# Antibody variants against a cold shock protein from Acholeplasmataceae

The antibody covered a strand surface of the Acholeplasmataceae cold shock protein, where exposed aromatic side chains lay bordered by charged residues and loops. All structures and binding effects described here were predicted by computation, not measured.

Target sequence: MQDKKEQGTCRWFSKDKGYGFIISADGKDIFVHYSSIQTEVFGRKTLNENDKVEFTVKEGDRGAQAVDVVVVNE

Starting antibody Fv: VH: QITLKESGPTLVKPTQTLTLTCTFSGFSLDNDLVILSWIRQPPGKALEWLASIDYADYKSNNPSLKSRLTVTKDTSKNQVVLTMTNMDPVDTATYYCARKDFGVDDPDAFDIWGQGTLVTVSS VL: DIQMTQSPSSLSTSVGDRVTITCRASQDIRYMLAWYQQKPGKAPKLLIYAADKLESGVASRFSGSGSGTDFTFTISSLQPEDVATYFCQQSWQTPLTFGQGTKLEIK

Predicted structure:
Amino acid sequence: MQDKKEQGTCRWFSKDKGYGFIISADGKDIFVHYSSIQTEVFGRKTLNENDKVEFTVKEGDRGAQAVDVVVVNE
Amino acid sequence: QITLKESGPTLVKPTQTLTLTCTFSGFSLDNDLVILSWIRQPPGKALEWLASIDYADYKSNNPSLKSRLTVTKDTSKNQVVLTMTNMDPVDTATYYCARKDFGVDDPDAFDIWGQGTLVTVSS
Amino acid sequence: DIQMTQSPSSLSTSVGDRVTITCRASQDIRYMLAWYQQKPGKAPKLLIYAADKLESGVASRFSGSGSGTDFTFTISSLQPEDVATYFCQQSWQTPLTFGQGTKLEIK
């Protein structure tokens, strides 16, 4: 079973709530929980609005989830 | 069918600690993308969000009450527990547990509520 | 904290009338707004989420619109069973905050 890496942009991420959304390359919102973020900023798993990211999509009954999320440098 | 039910004491004295349990069914707080929250409503007043705990054990608390609140989950019993210390008559309210569902839409809308339990704080 | 201000605080109107309730946030909350109905002695019921999306099983006469700071909730044709208090809730920042409510009655 192969995991397809996708690219997208952080739409928003709330440090207070521990989750946010990524806009995928095809324009769909994909849920991201802080525990699925591998990149650390000052020792914290987080994203900033407009961060470019790579991730794998995990499908679920209630929608897609981004996992193995990494912020990528341009 | 998804259900939530609040249980605990209906009368507490000032300074006592309140412990409320939310027992749920029809979903998994470990495997489903959900948050359970505690929300209270004083008689005749607006709702006030207290605390949340999600499927990955992430917790958030209302800052005005943070030192008084503890939220925990026991997924083997399908329960979430709220502990609130140093109760005062102003804390008299109906206490609800409510569920948010993370989906492709806005995940912060509470789609399932318990019936609520009235807690009166009086000497 | 983000304050949510509803208008009007109460409303009395007739069956079949169009009802409009507004909610204003003290700062930009994007689309992160929900509308609830609450009848006396009952838990709130979710009607609208993400500002304008109808919750499953909710009658199509209910709708929402707006973004940023100004939001509107509409009942296109008031029914007798719609007597309740309606309120908005923002979910952009913690603490999550609720409007004070609009009491809707039929005259």

The site included the aromatic residues Trp12, Tyr19, Phe21, Phe31 and His33, along with the charged Arg11, Asp16, Lys17, Asp29, Glu49 and Arg62. Antibody residues are labelled heavy or light, and unlabelled residues belong to the target. Numbering is sequential along each chain. Each mutant was built on, and compared with, the parent sequence, meaning the best design at that point.

## Heavy D108Y

Heavy D108Y, in CDR-H3, ranked worse than the starting sequence and was dropped. The aspartate had formed a salt bridge with Lys17 and a hydrogen bond to Tyr19. The mutant could not be placed reliably on the target, but a bulky, neutral tyrosine would be expected to forfeit the charge pairing.

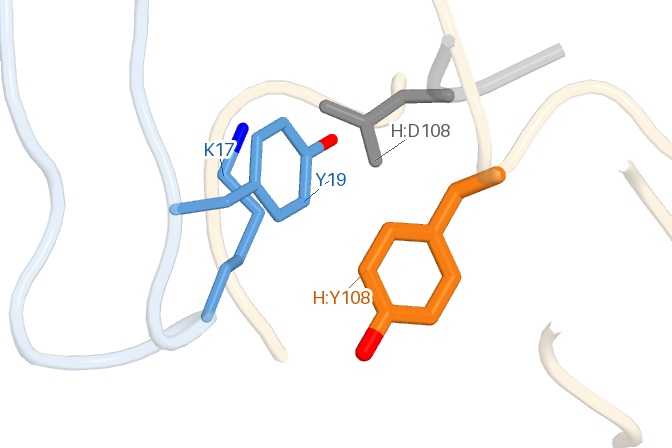
Heavy D108Y, with the old side chain in gray, the new one in orange, and target Lys17 and Tyr19 in blue. The close-ups each come from a single predicted structure, whose polar contacts are dashed; the text goes by what most predictions agree on, which may be fewer bonds.

## Heavy D105G

Heavy D105G ranked far better and became the parent sequence. This CDR-H3 aspartate had made no lasting contact, and glycine only grazed Phe21. Nearby, however, heavy Phe102 and heavy Asp106 settled against Phe21 as heavy Pro107 left it. Glycine's backbone freedom, or the removal of a charge from an acidic loop, may have let its neighbors fit the aromatic surface.

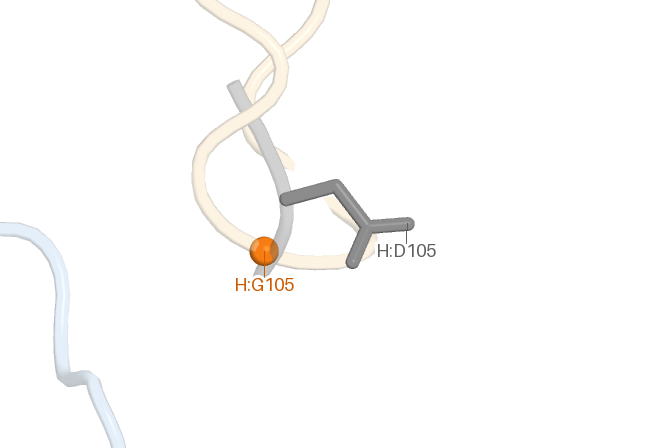
Heavy D105G, with no target residue near enough to draw.

## Heavy G105Q + light R30N

Heavy G105Q + light R30N was computed to be strongly unfavorable. Neither new side chain held a target contact. The salt bridge from light Arg30 in CDR-L1 to Glu49 disappeared, and heavy Phe102 lost Phe21, among other losses. Either the missing charge or a less adaptable CDR-H3 could have been responsible.

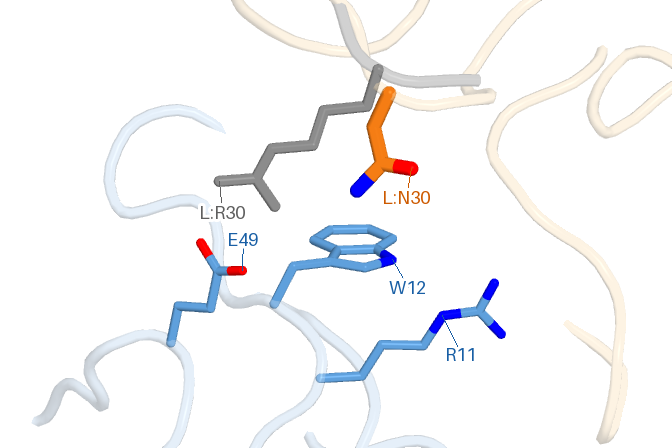
Light R30N with target Arg11, Trp12 and Glu49.

## Heavy D32Y + L33I

The CDR-H1 pair heavy D32Y + L33I ranked about level with the parent sequence and was not kept. Tyrosine gave up the aspartate's contact with Arg62, while isoleucine retained the leucine's contacts with Phe31 and Gly63 but lost Gln65. This edge of the interface appeared to tolerate some change.

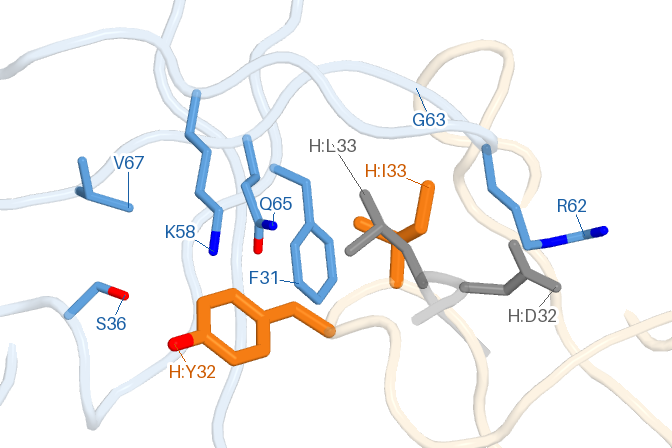
Heavy D32Y + L33I with nearby target residues, including Phe31, Arg62, Gly63 and Gln65.

## Heavy D54P + G105A

By the model, heavy D54P + G105A was much less likely to bind. No dependable complex emerged. Proline could not supply the side-chain hydrogen bond from heavy Asp54 to His33 and might have distorted CDR-H2, while alanine might have restricted CDR-H3. Their effects could not be separated.

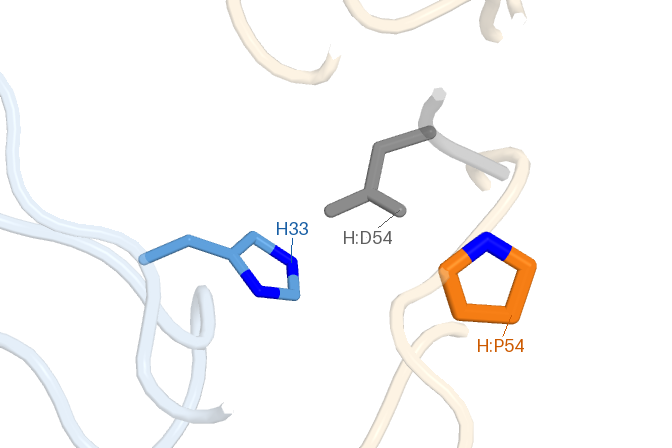
Heavy D54P laid onto the parent's pose, beside target His33.

## Heavy G105D + light R30G

Heavy G105D + light R30G ranked far worse, and its position on the target was uncertain. It reversed the favorable glycine mutation and removed the arginine that paired with Glu49. The starting sequence had formed a defined interface despite carrying heavy Asp105, which suggested that losing light Arg30 added to the damage.

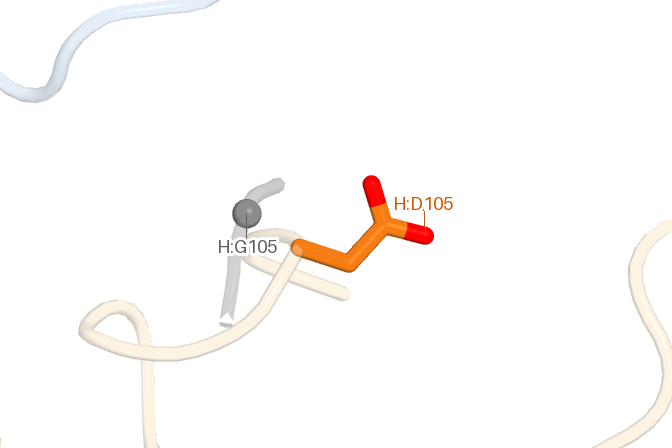
Heavy G105D laid onto the parent's pose, with no target residue within drawing distance.

## Light Q93E

Light Q93E, in CDR-L3, was computed to be unfavorable. Neither glutamine nor glutamate engaged the target steadily, so local contacts did not explain the result. Farther away, heavy Pro107 regained Phe21, but heavy Leu33 lost Phe31, and heavy Ile35 and heavy Lys100 both lost Tyr19.

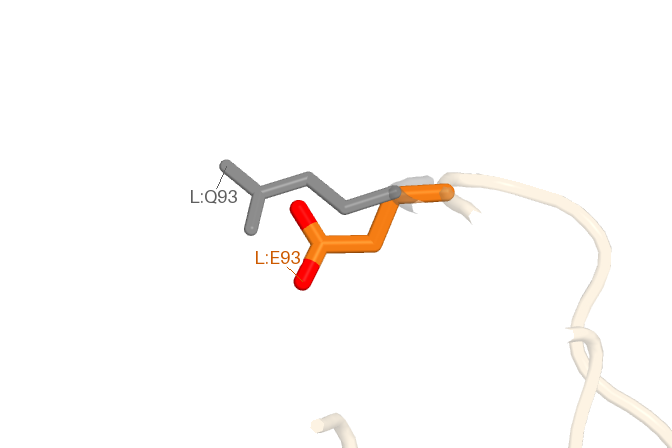
Light Q93E, with no target residue close enough to show.

## Heavy K100F

With heavy K100F, the ranking fell sharply. The CDR-H3 lysine had hydrogen-bonded to Tyr19, which a phenylalanine side chain cannot do. The mutant gave no trustworthy arrangement to inspect, but the result suggested that Tyr19 needed a polar partner here more than another ring.

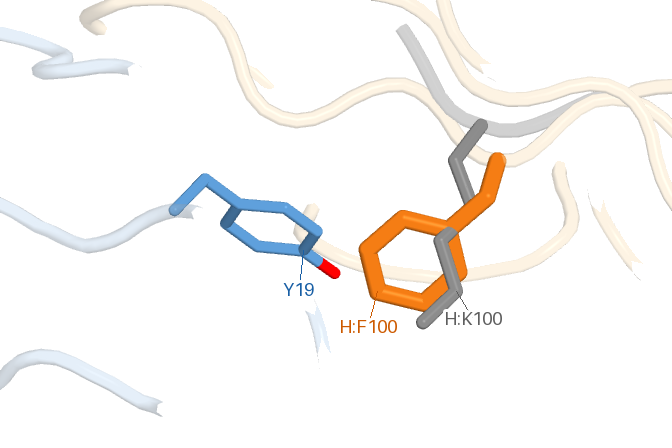
Heavy K100F superimposed on the parent's pose, with target Tyr19.

## Heavy I35L + P107H

Heavy I35L + P107H ranked better, and both mutations entered the parent sequence. In CDR-H1, leucine only brushed Tyr19, where isoleucine had rested against it. In CDR-H3, histidine just reached Phe21, whereas proline had lacked a steady contact. Heavy Asp106 gained contact with Asp29, and heavy Phe102 lost Phe21. These changes did not clearly explain the gain or assign it to either mutation.

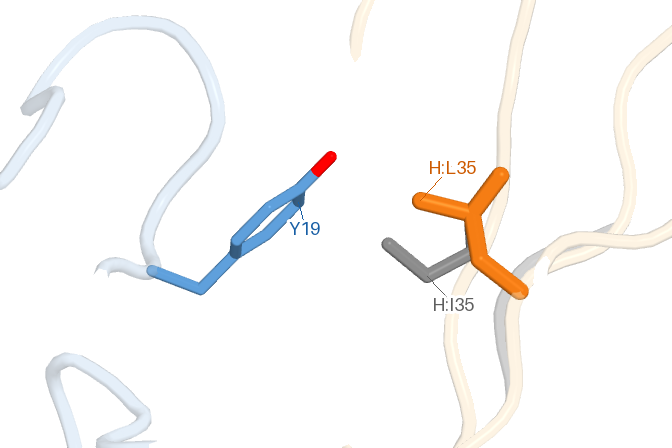
Heavy I35L beside target Tyr19.

## Heavy D54Y

The model made heavy D54Y far less likely to bind. Tyrosine lay against His33 but lost the aspartate's hydrogen bond, and the antibody shifted. Heavy Tyr55 and heavy Ala56 left His33, and heavy Tyr58 lost its hydrogen bond to the Lys15 backbone. The large ring apparently unsettled much of CDR-H2.

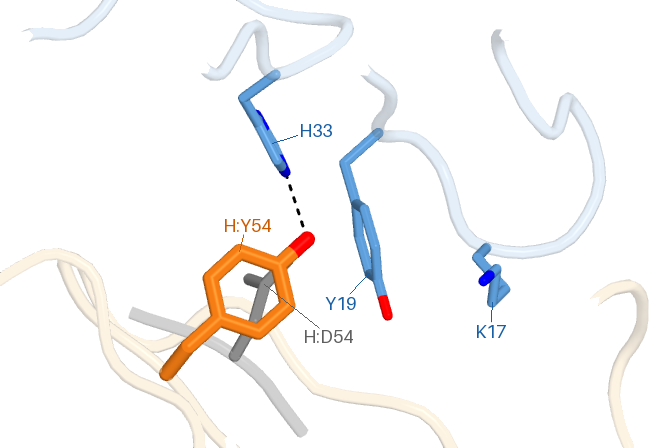
Heavy D54Y with target Lys17, Tyr19 and His33.

## Heavy D106N + D108Q

Replacing CDR-H3 acids with amides in heavy D106N + D108Q was computed to be highly unfavorable. Heavy Asp106 had formed a salt bridge with Arg11 and touched Phe21 and Asp29, and asparagine kept none of this. Heavy Gln108 preserved contact with Trp12 and the hydrogen bond to Tyr19, but lost the Lys17 salt bridge. Polarity seemed a poor substitute for charge, although neither position was isolated.

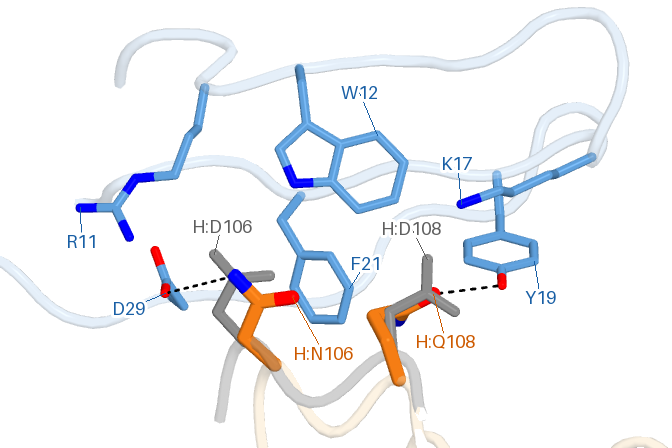
Heavy D106N + D108Q with target Arg11, Trp12, Lys17, Tyr19, Phe21 and Asp29.

## Heavy A56D + light Y31H

Heavy A56D + light Y31H left the ranking essentially unchanged, so the parent sequence stayed. The new CDR-H2 aspartate kept the contact with His33 and added a hydrogen bond to Ser35. In CDR-L1, histidine only skimmed Arg11 and Trp12, where tyrosine had leaned on both and hydrogen-bonded to Trp12. A gain and a loss may have cancelled.

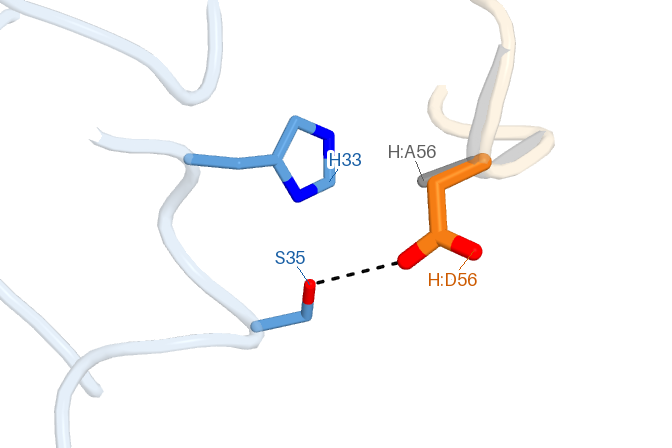
Heavy A56D beside target His33 and Ser35.

## Heavy F102Q + D106R

Heavy F102Q + D106R ranked far below the parent sequence. Glutamine still met Tyr19 and Phe31, though without a hydrophobic ring. Arginine lost the aspartate's contacts and carried the same charge as Arg11, the former salt-bridge partner. Either change could have been costly, and a salt bridge gained between heavy Asp101 and Arg62 evidently did not compensate.

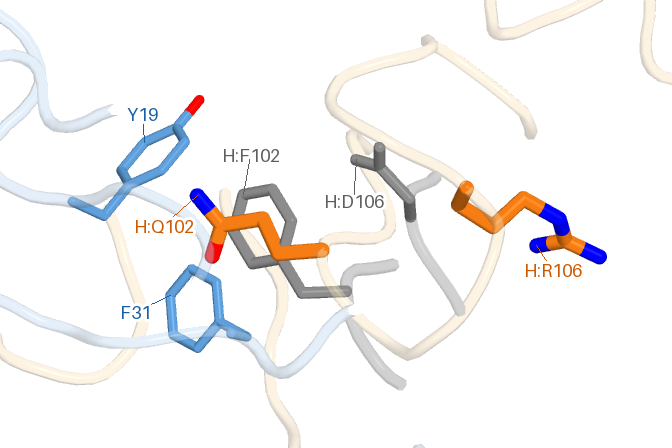
Heavy F102Q + D106R with target Tyr19 and Phe31, the parent laid onto the mutant's pose.

## Heavy F27L + Y55E

Binding was predicted to be much less likely for heavy F27L + Y55E, which found no reliable placement. Heavy Phe27 in CDR-H1 had scarcely reached Arg62, whereas heavy Tyr55 in CDR-H2 had covered Phe31 and His33 and hydrogen-bonded to Gln65. Exchanging that tyrosine for a charge seemed the likelier cause, though it was not tested alone.

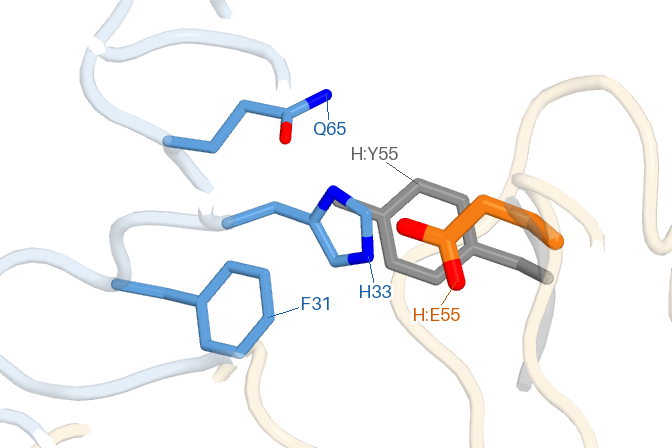
Heavy Y55E with target Phe31, His33 and Gln65.

## Heavy D54S

Heavy D54S ranked much worse. Serine did not maintain the hydrogen bond to His33. Heavy Tyr55 also lost His33, and heavy Tyr58 lost Gly18 and the Lys15 backbone, while contacts gained with Phe21 and Ser14 did not rescue the mutant. Since both small and large replacements fared badly, the aspartate's specific bonding probably helped position CDR-H2.

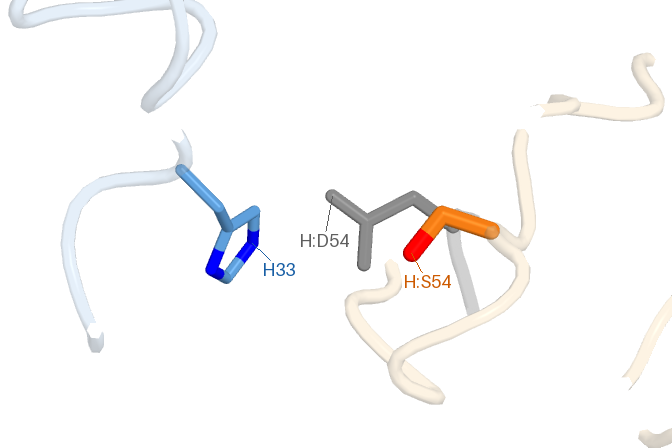
Heavy D54S beside target His33.

## Light S91T + Q93E

Light S91T + Q93E, in CDR-L3, was computed to be favorable and was carried forward. Threonine preserved the serine's backbone hydrogen bond to Lys17, and glutamate made only glancing contact with Asp16. Heavy Phe102 recovered Phe21, while light Tyr31 lost Arg11. Light Q93E alone had ranked worse in an earlier parent, so the difference could have come from the threonine, the intervening heavy mutations, or their combination. The contacts did not settle which.

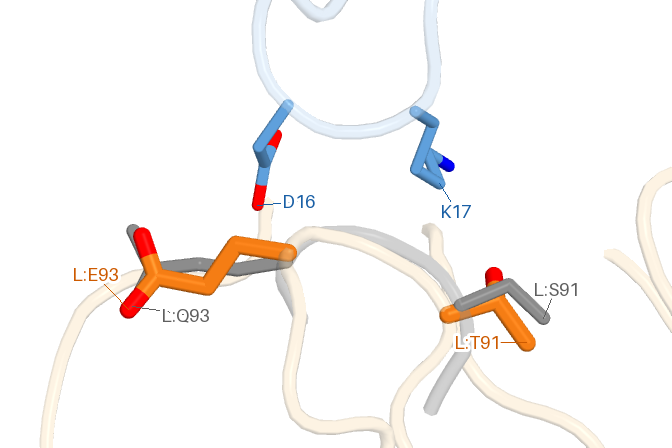
Light S91T + Q93E with target Asp16 and Lys17.

## Heavy K100L + F102I

Heavy K100L + F102I was far less likely to bind, by the model. Leucine lost the lysine's hydrogen bond to Tyr19, and isoleucine reached Tyr19 and Phe31 but not Phe21. Heavy Asp106 also withdrew from Trp12, Phe21 and Asp29. Hydrophobicity alone appeared insufficient for this pair of CDR-H3 positions.

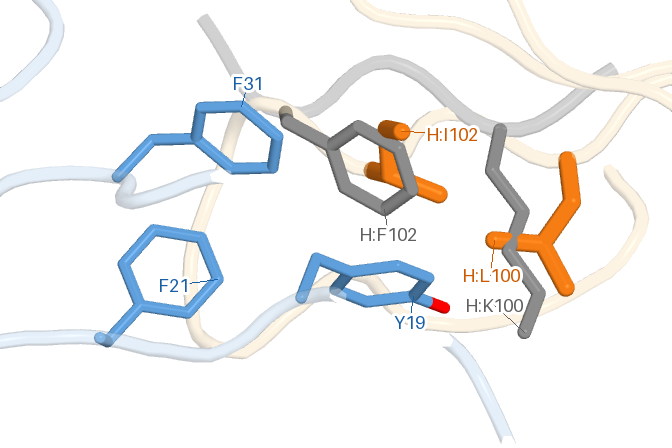
Heavy K100L + F102I with target Tyr19, Phe21 and Phe31.

## Heavy I35L + D105G + P107H with light S91T + Q93E

The best design carried these mutations, ranked far better than the start, and had a confidently predicted interface.

Final sequence: VH: QITLKESGPTLVKPTQTLTLTCTFSGFSLDNDLVLLSWIRQPPGKALEWLASIDYADYKSNNPSLKSRLTVTKDTSKNQVVLTMTNMDPVDTATYYCARKDFGVGDHDAFDIWGQGTLVTVSS VL: DIQMTQSPSSLSTSVGDRVTITCRASQDIRYMLAWYQQKPGKAPKLLIYAADKLESGVASRFSGSGSGTDFTFTISSLQPEDVATYFCQQTWETPLTFGQGTKLEIK

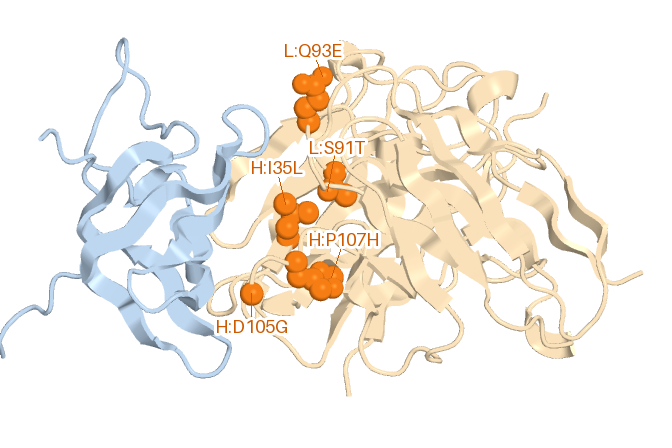
The final complex, with the target in pale blue, the antibody in pale orange, and side chains differing from the start as orange spheres.

## What the predictions favored against this target

The predictions favored aromatic side chains over the target's exposed rings: heavy Phe102 across Tyr19, Phe21 and Phe31, and heavy Tyr55 against Phe31 and His33. Around them, they favored complementary charges, with heavy Asp108 facing Lys17, heavy Asp106 facing Arg11, and light Arg30 facing Glu49. Of these, only heavy Asp108 was mutated alone, so support for the others came from paired mutations and modelled contacts.

Single mutations also supported heavy Asp54 and heavy Lys100 as hydrogen-bond partners for His33 and Tyr19, and glycine at heavy position 105, probably for loop fit. Heavy Tyr58, light Thr94 and the backbone of light Thr91 held the target loop from Lys15 to Lys17. Heavy Leu35 with heavy His107, and light Thr91 with light Glu93, were favored as pairs.

The predictions argued against neutralizing or reversing the salt-bridging charges, replacing the central aromatics, or adding a side chain at heavy position 105. They also disfavored trading polar anchors for more rings: even on this aromatic surface, an aromatic residue at heavy position 54, 100 or 108 lowered the ranking.